The target is a DUF3168 domain-containing protein from Lactobacillaceae, possibly just one domain of it.

Target sequence: MTSPMNMLLNSIRDSLKTGDIPVKSRLPDATVPEPFIVIGTHFDDDAPSGKNGYEVLTTDLQIDLFYSIDSRTALEETIYSVKAQIKHATPQITRVTSNTITDDSVGRDVYHVIFIVTAII

Starting nanobody, numbered sequentially along the chain: QVQLVESGGGLVQAGGSLRLSCAASGSVDRIVRSGWYRQAPGKQRELVAAILSGWEGGYADSVKGRFTISRDNAKNTVYLQMNSLKPGDTAVYYCNLLFLNNNPVYKYWGQGTQVTVSS

Backbone model:
């Protein structure tokens, strides 16, 4: 029996497979070229269960996109498409937000897009 | 208003172990990425290890298999377990945390902790 969180993650992974960006389960080492998306295993309990009368599992899933710093325009197109793929992966997803920074989390300067996914499970 | 305090550095013989800690103080909603960097004299700061919102980290080739990054979300603390230390690991080690507080992402650096590995 697959847990609700694993069903959510599988739906997102399946939706992202329609694009060309590889999906990883962990932050890869410096030899893996961008772009790539990371969807890790989560034990994230940030949202209390049952608050506001809903029976929900923790809903704040983090998805990270790492992208070349060569073109902001190409990045923005990619953010748009990836956000849409996540949002439409399953009806349980109600909100997807993104924050973009430049960082060196992978041993070189990259764009790092942090998606926070809210879902009712 | 977030401050980072590194601890756990020091002098150790080659082959030994150290555990670095980086504790975040202040109002923090969510740590979205934690990293350890090091800078040896005369060299540029380099990434050693990083971890996102899971338990598995990524590592520089020079430390893979010897170092382990982990975090304790209840304590807002990030750790670097360093085993099988070599003189080439001698450096000042810095933690770097990315926080998400009400939407903007903030980047904070610690002050650094010295690690010296003698042969």
């Amino acid at each position: 029996m697959t847990s609700p969180m694993n069903m959510l993650l599988n739906s997102i992974r399946d939706s992202l497979k329609t694009g060309d960006i590889p999906v990883k389960s962990r932050l890869p080492d410096a030899t893996v070229p961008e772009p790539f998306i990371v969807i890790g295993t989560h034990f994230d309990d940030d949202a209390p269960s049952g608050k506001n009368g809903y029976e929900v599992l923790t809903t704040d899933l983090q998805i990270d996109l790492f992208y070349s710093i060569d073109s902001r325009t190409a990045l923005e197109e990619t953010i748009y498409s990836v956000k849409a793929q996540i949002k439409h992966a399953t009806p349980q997803i109600t909100r997807v937000t993104s924050n973009t920074i430049t960082d060196d989390s992978v041993g070189r300067d990259v764009y790092h897009v942090i998606f926070i996914v809210t879902a009712i499970i | 208003q977030v401050q980072l305090v590194e601890s756990g550095g020091g002098l150790v013989q080659a082959g030994g172990s150290l555990r670095l800690s980086c504790a975040a103080s202040g109002s923090v909603d969510r740590i979205v990425r934690s990293g350890w960097y090091r800078q040896a004299p005369g060299k540029q700061r380099e990434l050693v290890a990083a971890i996102l919102s899971g338990w598995e980290g990524g590592y520089a080739d020079s430390v893979k298999g010897r170092f382990t990054i982990s975090r304790d979300n209840a304590k807002n603390t990030v750790y670097l377990q360093m085993n099988s230390l070599k003189p080439g690991d001698t450096a000042v080690y810095y933690c770097n945390l990315l926080f998400l507080n009400n939407n903007p992402v903030y980047k904070y650096w610690g002050q650094g902790t010295q690690v010296t590995v003698s042969s």

All structures here are generated by a model, and the effects on binding are predicted from them rather than measured.

## Mutant 1: CDR2

What does L52->F do to the starting design? The edit is predicted to be harmful. The binder's L52 nestles against target L27, V38, D64 and F66. Phenylalanine keeps L27 and F66 but trades the other two for target S105 and H112. Even a new salt bridge from binder R33 to target D103 does not compensate, which suggests that a branched side chain fits here better than a flat ring.

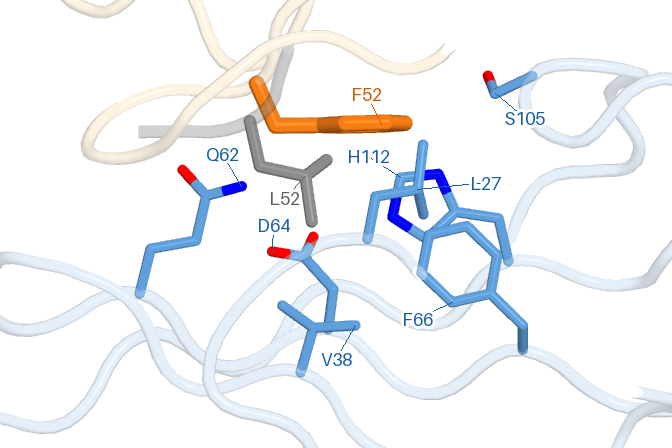
L52->F near target L27, V38, D64 and F66, with the old side chain gray, the new one orange and target residues blue. Each close-up shows one of several predicted models, with close polar atoms joined by dashes; the description keeps to bonds found in a majority of the models.

## Mutant 2: CDR2 and CDR3

What if L52->F comes with N103->G? This mutant is less likely to bind than the starting design, by the model. The ring again leaves target V38 and D64. Binder position 103 keeps its hydrogen bond to target N99, since that bond uses the backbone and needs no side chain.

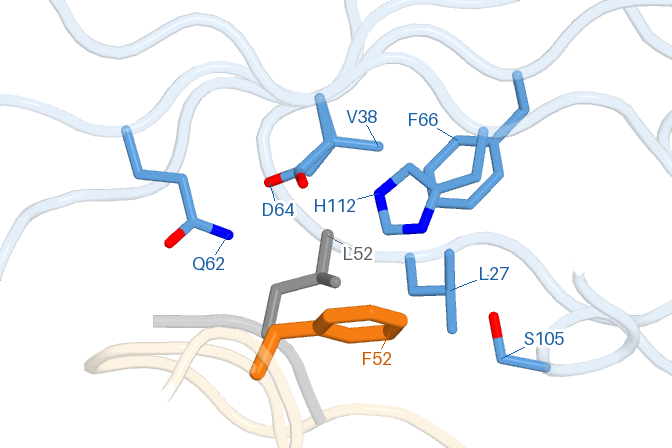
L52->F with target L27, V38, F66, S105 and H112.

## Mutant 3: CDR1

How does R30->N fare? The prediction is that it does harm. The binder's R30 lies against target I116, while asparagine finds no lasting partner, probably because it is too short. Binder S53 also loses touch with target Q62.

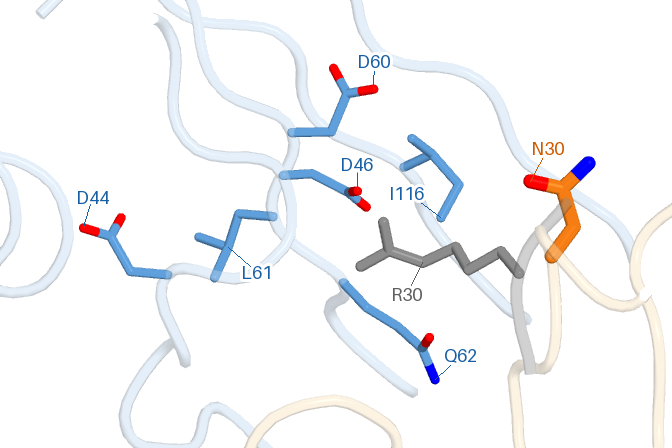
R30->N with target D60, Q62 and I116.

## Mutant 4: CDR1

Does R30->T behave differently? No, the model also makes this mutant less likely to bind. Threonine loses target I116 and forms no steady contact in its place. Binder R33 gains the salt bridge to target D103, but that is evidently not enough.

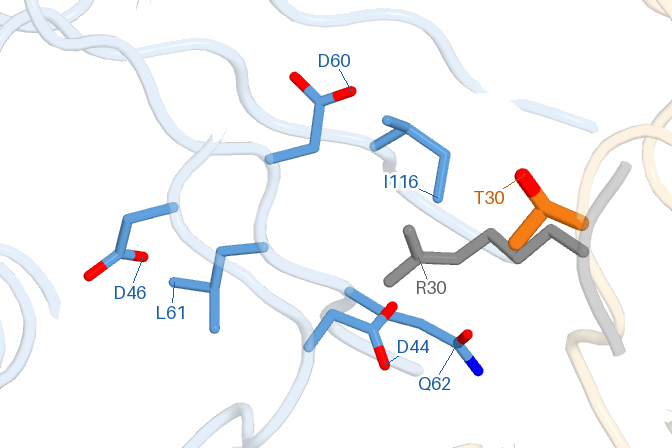
R30->T with target D60, Q62 and I116.

## Mutant 5: CDR1 and CDR3

What about R30->Y together with K107->R? The pair is predicted to be harmful. Tyrosine leaves target I116 to rest on and hydrogen-bond to target Q62, while binder V32 loses its side-chain contact with that glutamine. The binder's K107 only grazes target T102 and D103, whereas arginine bonds to the T102 backbone. New hydrogen bonds do not guarantee a better design, though neither edit can be blamed alone.

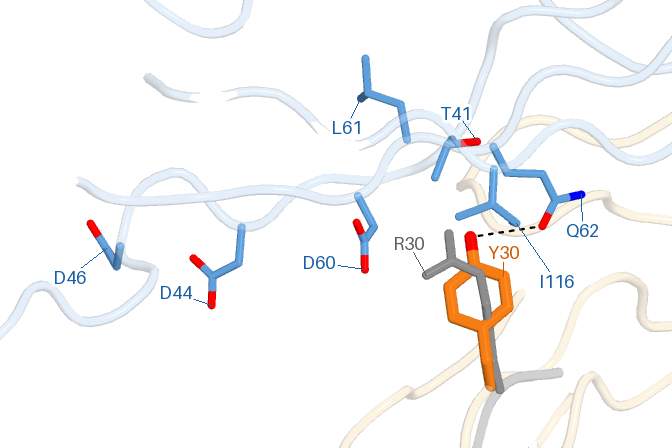
R30->Y with target D60, Q62 and I116.

## Mutant 6: CDR1

Can R30->M stand in for the arginine? By the model, the mutant is less likely to bind. Methionine still touches target I116, so the contacts do not explain the loss. The missing positive charge may matter, as target D44, D46 and D60 are nearby.

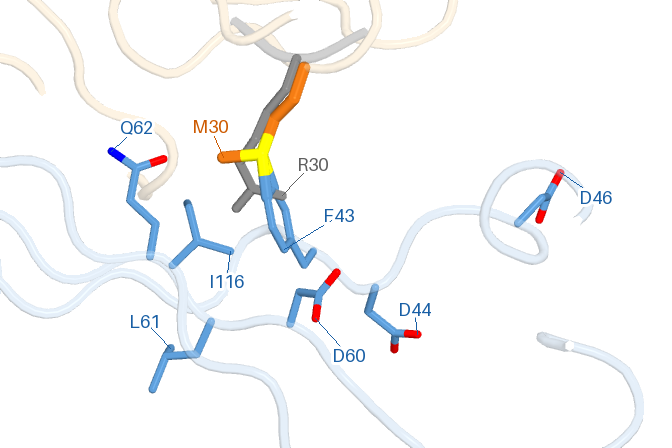
R30->M with target D44, D46, D60 and I116.

## Mutant 7: CDR1 and CDR2

What follows from V32->L with W55->G? Together they are predicted to be harmless but no real help, so the starting design remains the current lead. Like valine, leucine touches target Q62 and I114 and bonds to Q62 through its backbone. Glycine gives up the tryptophan's contacts with target T41 and F43, while binder S53 gains a hydrogen bond to Q62. Either W55 adds little here or other changes offset its loss.

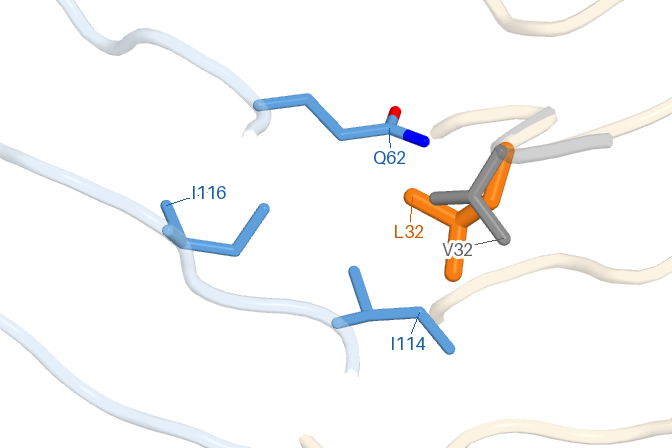
V32->L with target Q62, I114 and I116.

## Mutant 8: CDR1 and CDR3

How do R33->N and K107->Y work out? They are predicted to be very harmful. The model cannot place this mutant reliably, so its contacts are unknown. In the current lead, binder R33 hydrogen-bonds to target S105 and K107 hardly meets the target. Removing two positive charges near target D103 could be costly, but the edits cannot be separated.

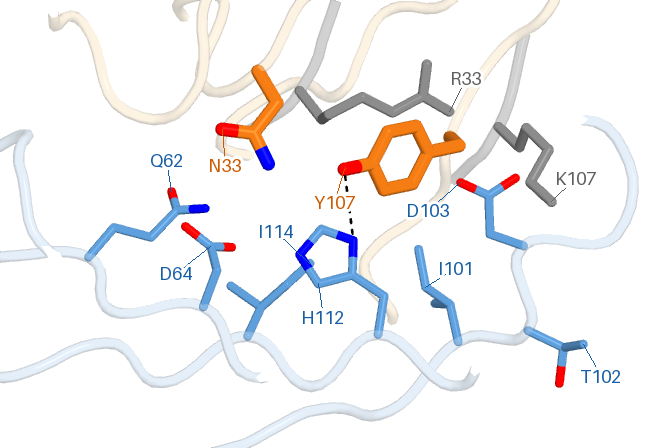
R33->N and K107->Y with target D64, T102, D103 and H112.

## Mutant 9: CDR1

And R30->Y combined with V32->Q? This mutant is far less likely to bind, by the model, and no trustworthy complex emerges. The current lead covers target I116 with R30 and target I114 with V32. A polar glutamine may suit that greasy surface poorly, although the tyrosine could share the blame.

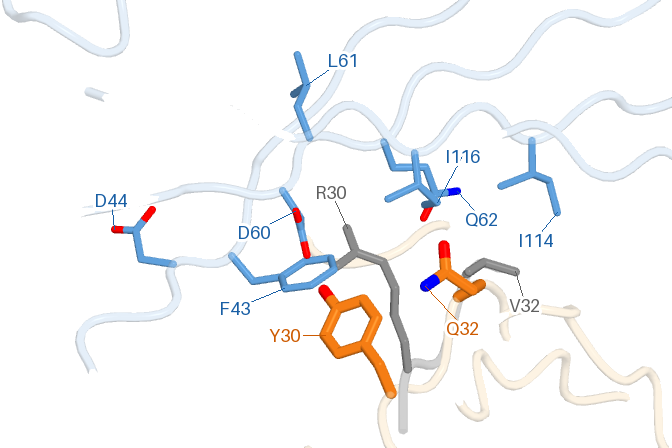
R30->Y and V32->Q with target Q62, I114 and I116.

## Mutant 10: CDR1 and CDR2

What happens with R30->K and L52->F? The combination is predicted to be harmful. Lysine preserves both the charge and the contact with target I116, but phenylalanine again loses target V38 and D64. Binder R33 switches from target S105 to D103. Since L52->F is unfavorable by itself, this says little about lysine.

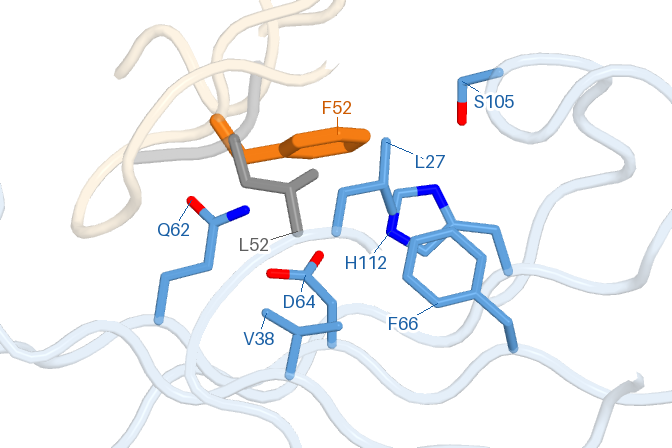
L52->F with target L27, V38, F66 and H112.

## Mutant 11: CDR2 and CDR3

How does the model judge L52->Y with L100->F? It finds the mutant much less likely to bind and settles on no dependable arrangement. In the current lead, L52 sits in the patch around target V38 and F66, and L100 meets target I116. Two aromatic rings may be too bulky for these sites, though either edit could be responsible.

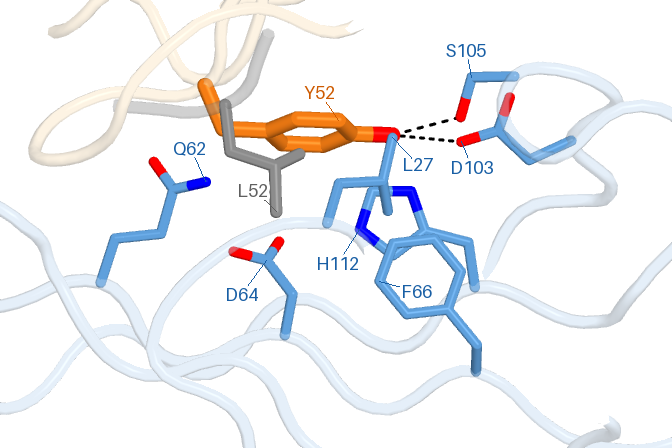
L52->Y with target L27, D64, F66 and H112.

## Mutant 12: CDR3

What is the effect of L100->Q? Harm is the prediction. The binder's leucine rests against target I116, whereas glutamine merely brushes I116 and N99. A polar amide is probably a poorer partner for isoleucine.

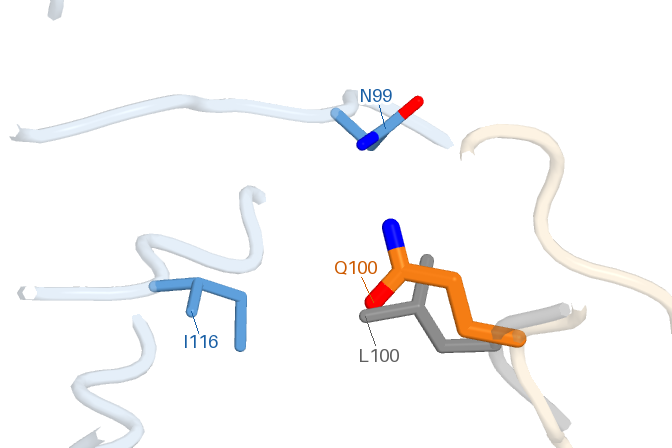
L100->Q with target N99 and I116.

## Mutant 13: CDR1 and CDR2

What if V32->L is paired with E56->A? The pair is predicted to be helpful, and this mutant becomes the current lead. Leucine keeps valine's contacts with target Q62 and I114. Binder position 56 exchanges its salt bridge to target R26 for a backbone hydrogen bond to the same residue. Binder W55 now leans on R26, and binder G58 bonds backbone to backbone with target L27.

Elsewhere, binder R33 bridges to target D103, while binder R30 and S53 leave target I116 and Q62, respectively. The small alanine may let CDR2 settle closer to the target's loop, but neither edit is tested alone.

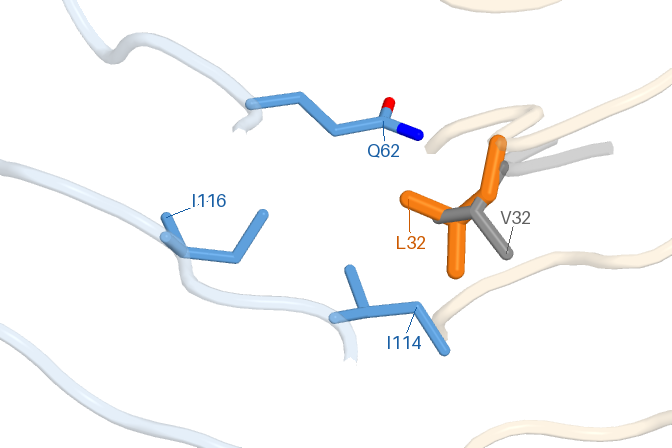
V32->L with target Q62, I114 and I116.

## Mutant 14: CDR3

What does K107->N do to the current lead? It makes binding more likely, by the model, so it joins V32->L and E56->A in the current lead. The binder's lysine only skims target T102, D103 and D104, and asparagine only skims D103. These faint contacts do not explain the gain.

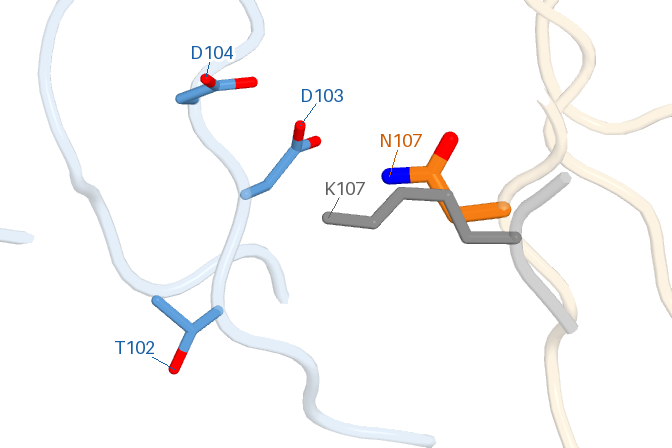
K107->N with target T102, D103 and D104.

## Mutant 15: CDR1 and CDR2

How do R30->L and A50->P fare? They are predicted to be strongly harmful. In the current lead, binder R30 forms a salt bridge with target D60 and a hydrogen bond to its backbone. Leucine makes neither and scarcely reaches target I116. Proline sits more firmly on target L27 than alanine does, but it may also strain the binder's backbone, so both edits are suspects.

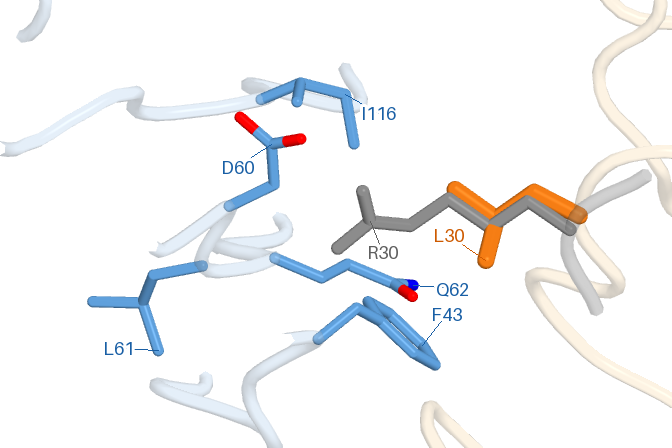
R30->L with target D60, Q62 and I116.

## Mutant 16: CDR1

What about R30->I on its own? The mutant is far less likely to bind, by the model. Isoleucine loses both links to target D60 and holds no steady contact, and binder L100 meeting target I116 does not make up for it. This single edit points to the value of arginine's reach and charge.

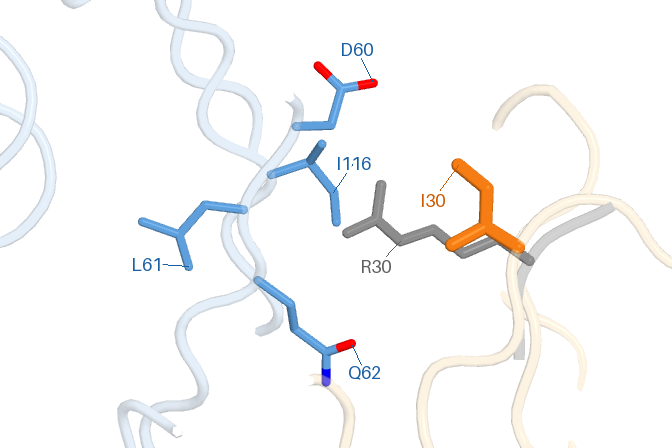
R30->I with target D60, Q62 and I116.

## Mutant 17: CDR2 and CDR3

Where do L52->F and N103->S take the current lead? The predicted harm is large. Serine, like asparagine, only grazes target N99. Phenylalanine keeps target L27, D64 and F66 but loses V38. Binder W55, A56 and G58 also lose their hold on target R26 and L27, so the ring may be pushing CDR2 away, although the serine's part is unknown.

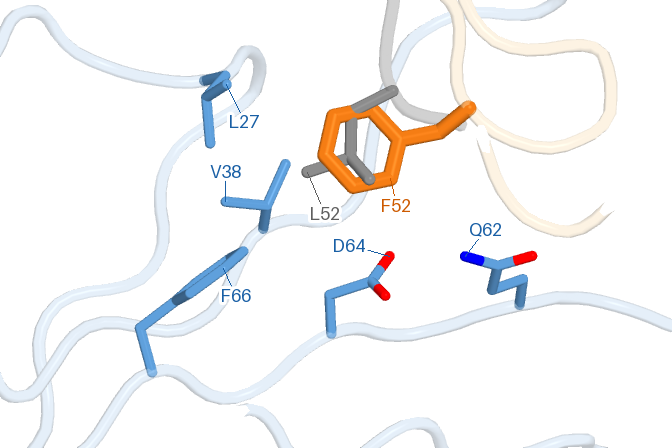
L52->F with target L27, V38, D64 and F66.

## Mutant 18: CDR1 and CDR2

What comes of R30->N with W55->G? Binding becomes much less likely, by the model, which gives no reliable complex. The edits remove the arginine that pairs with target D60 and the tryptophan that covers target R26, G40 and H42. Because W55->G is tolerated in mutant 7, the arginine is the likelier cause, though W55 has different partners now.

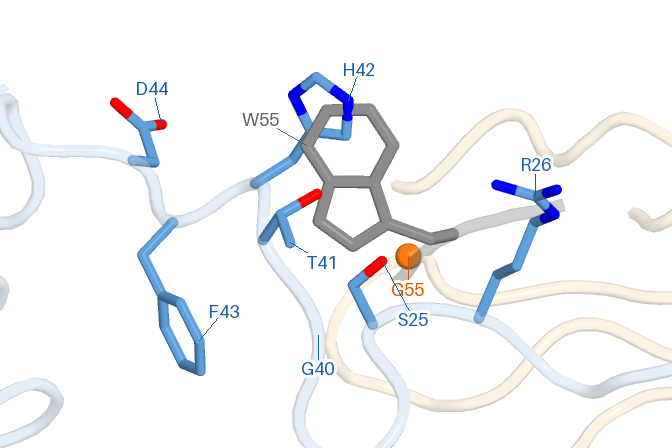
W55->G with target R26, G40, T41 and H42.

## Mutant 19: CDR1 and CDR2

How does R30->L do alongside L52->S? The pair is predicted to be severely harmful, and the binder's placement is uncertain. Leucine cannot form arginine's salt bridge with target D60, and small, polar serine would probably leave target L27, V38 and F66 poorly covered. Their separate costs are unknown.

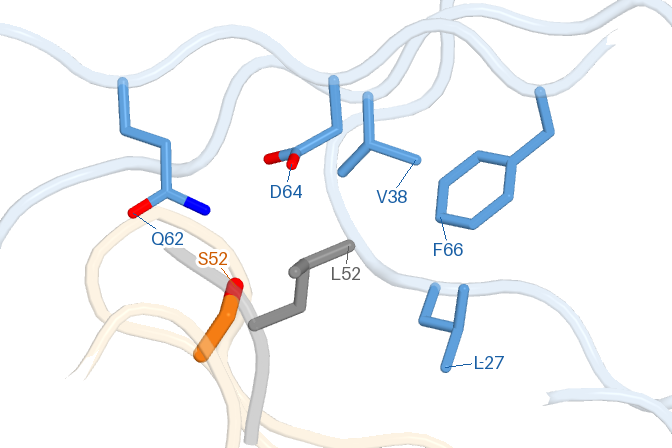
L52->S laid onto the earlier design's pose, with target L27, V38, D64 and F66.

## What this target wants

The best design overall is mutant 14, carrying V32->L, E56->A and K107->N. It is predicted to be far more likely to bind than the starting design, with moderate confidence in its modelled interface.

Final sequence: QVQLVESGGGLVQAGGSLRLSCAASGSVDRILRSGWYRQAPGKQRELVAAILSGWAGGYADSVKGRFTISRDNAKNTVYLQMNSLKPGDTAVYYCNLLFLNNNPVYNYWGQGTQVTVSS

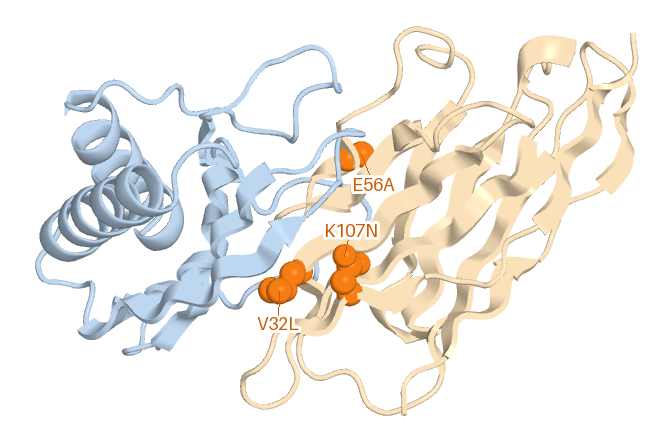
The final complex, with the target pale blue, the binder pale orange and the side chains that differ from the start as orange spheres.

The predictions favor arginine at binder position 30, paired with target D60, and leucine at 52, against target L27, V38, D64 and F66. They also favor a branched hydrophobic residue at 32 beside target Q62 and I114. Alanine at 56, so far seen only with L32, goes with backbone bonds from CDR2 to target R26 and L27. Asparagine is preferred to lysine at 107, for reasons that remain unclear.

Around this core, binder R33, R45 and K64 form modelled salt bridges with target D103, D104 and D29, respectively. Binder W55 covers target R26, G40 and H42, binder Y37 meets target S105, and binder L98 and V105 lie on target I101. None of these is edited on its own, so their importance is less certain.

The predictions argue against neutral replacements for the binder's R30, an aromatic ring at 52 and glutamine at 100, even when such an edit brings new contacts elsewhere.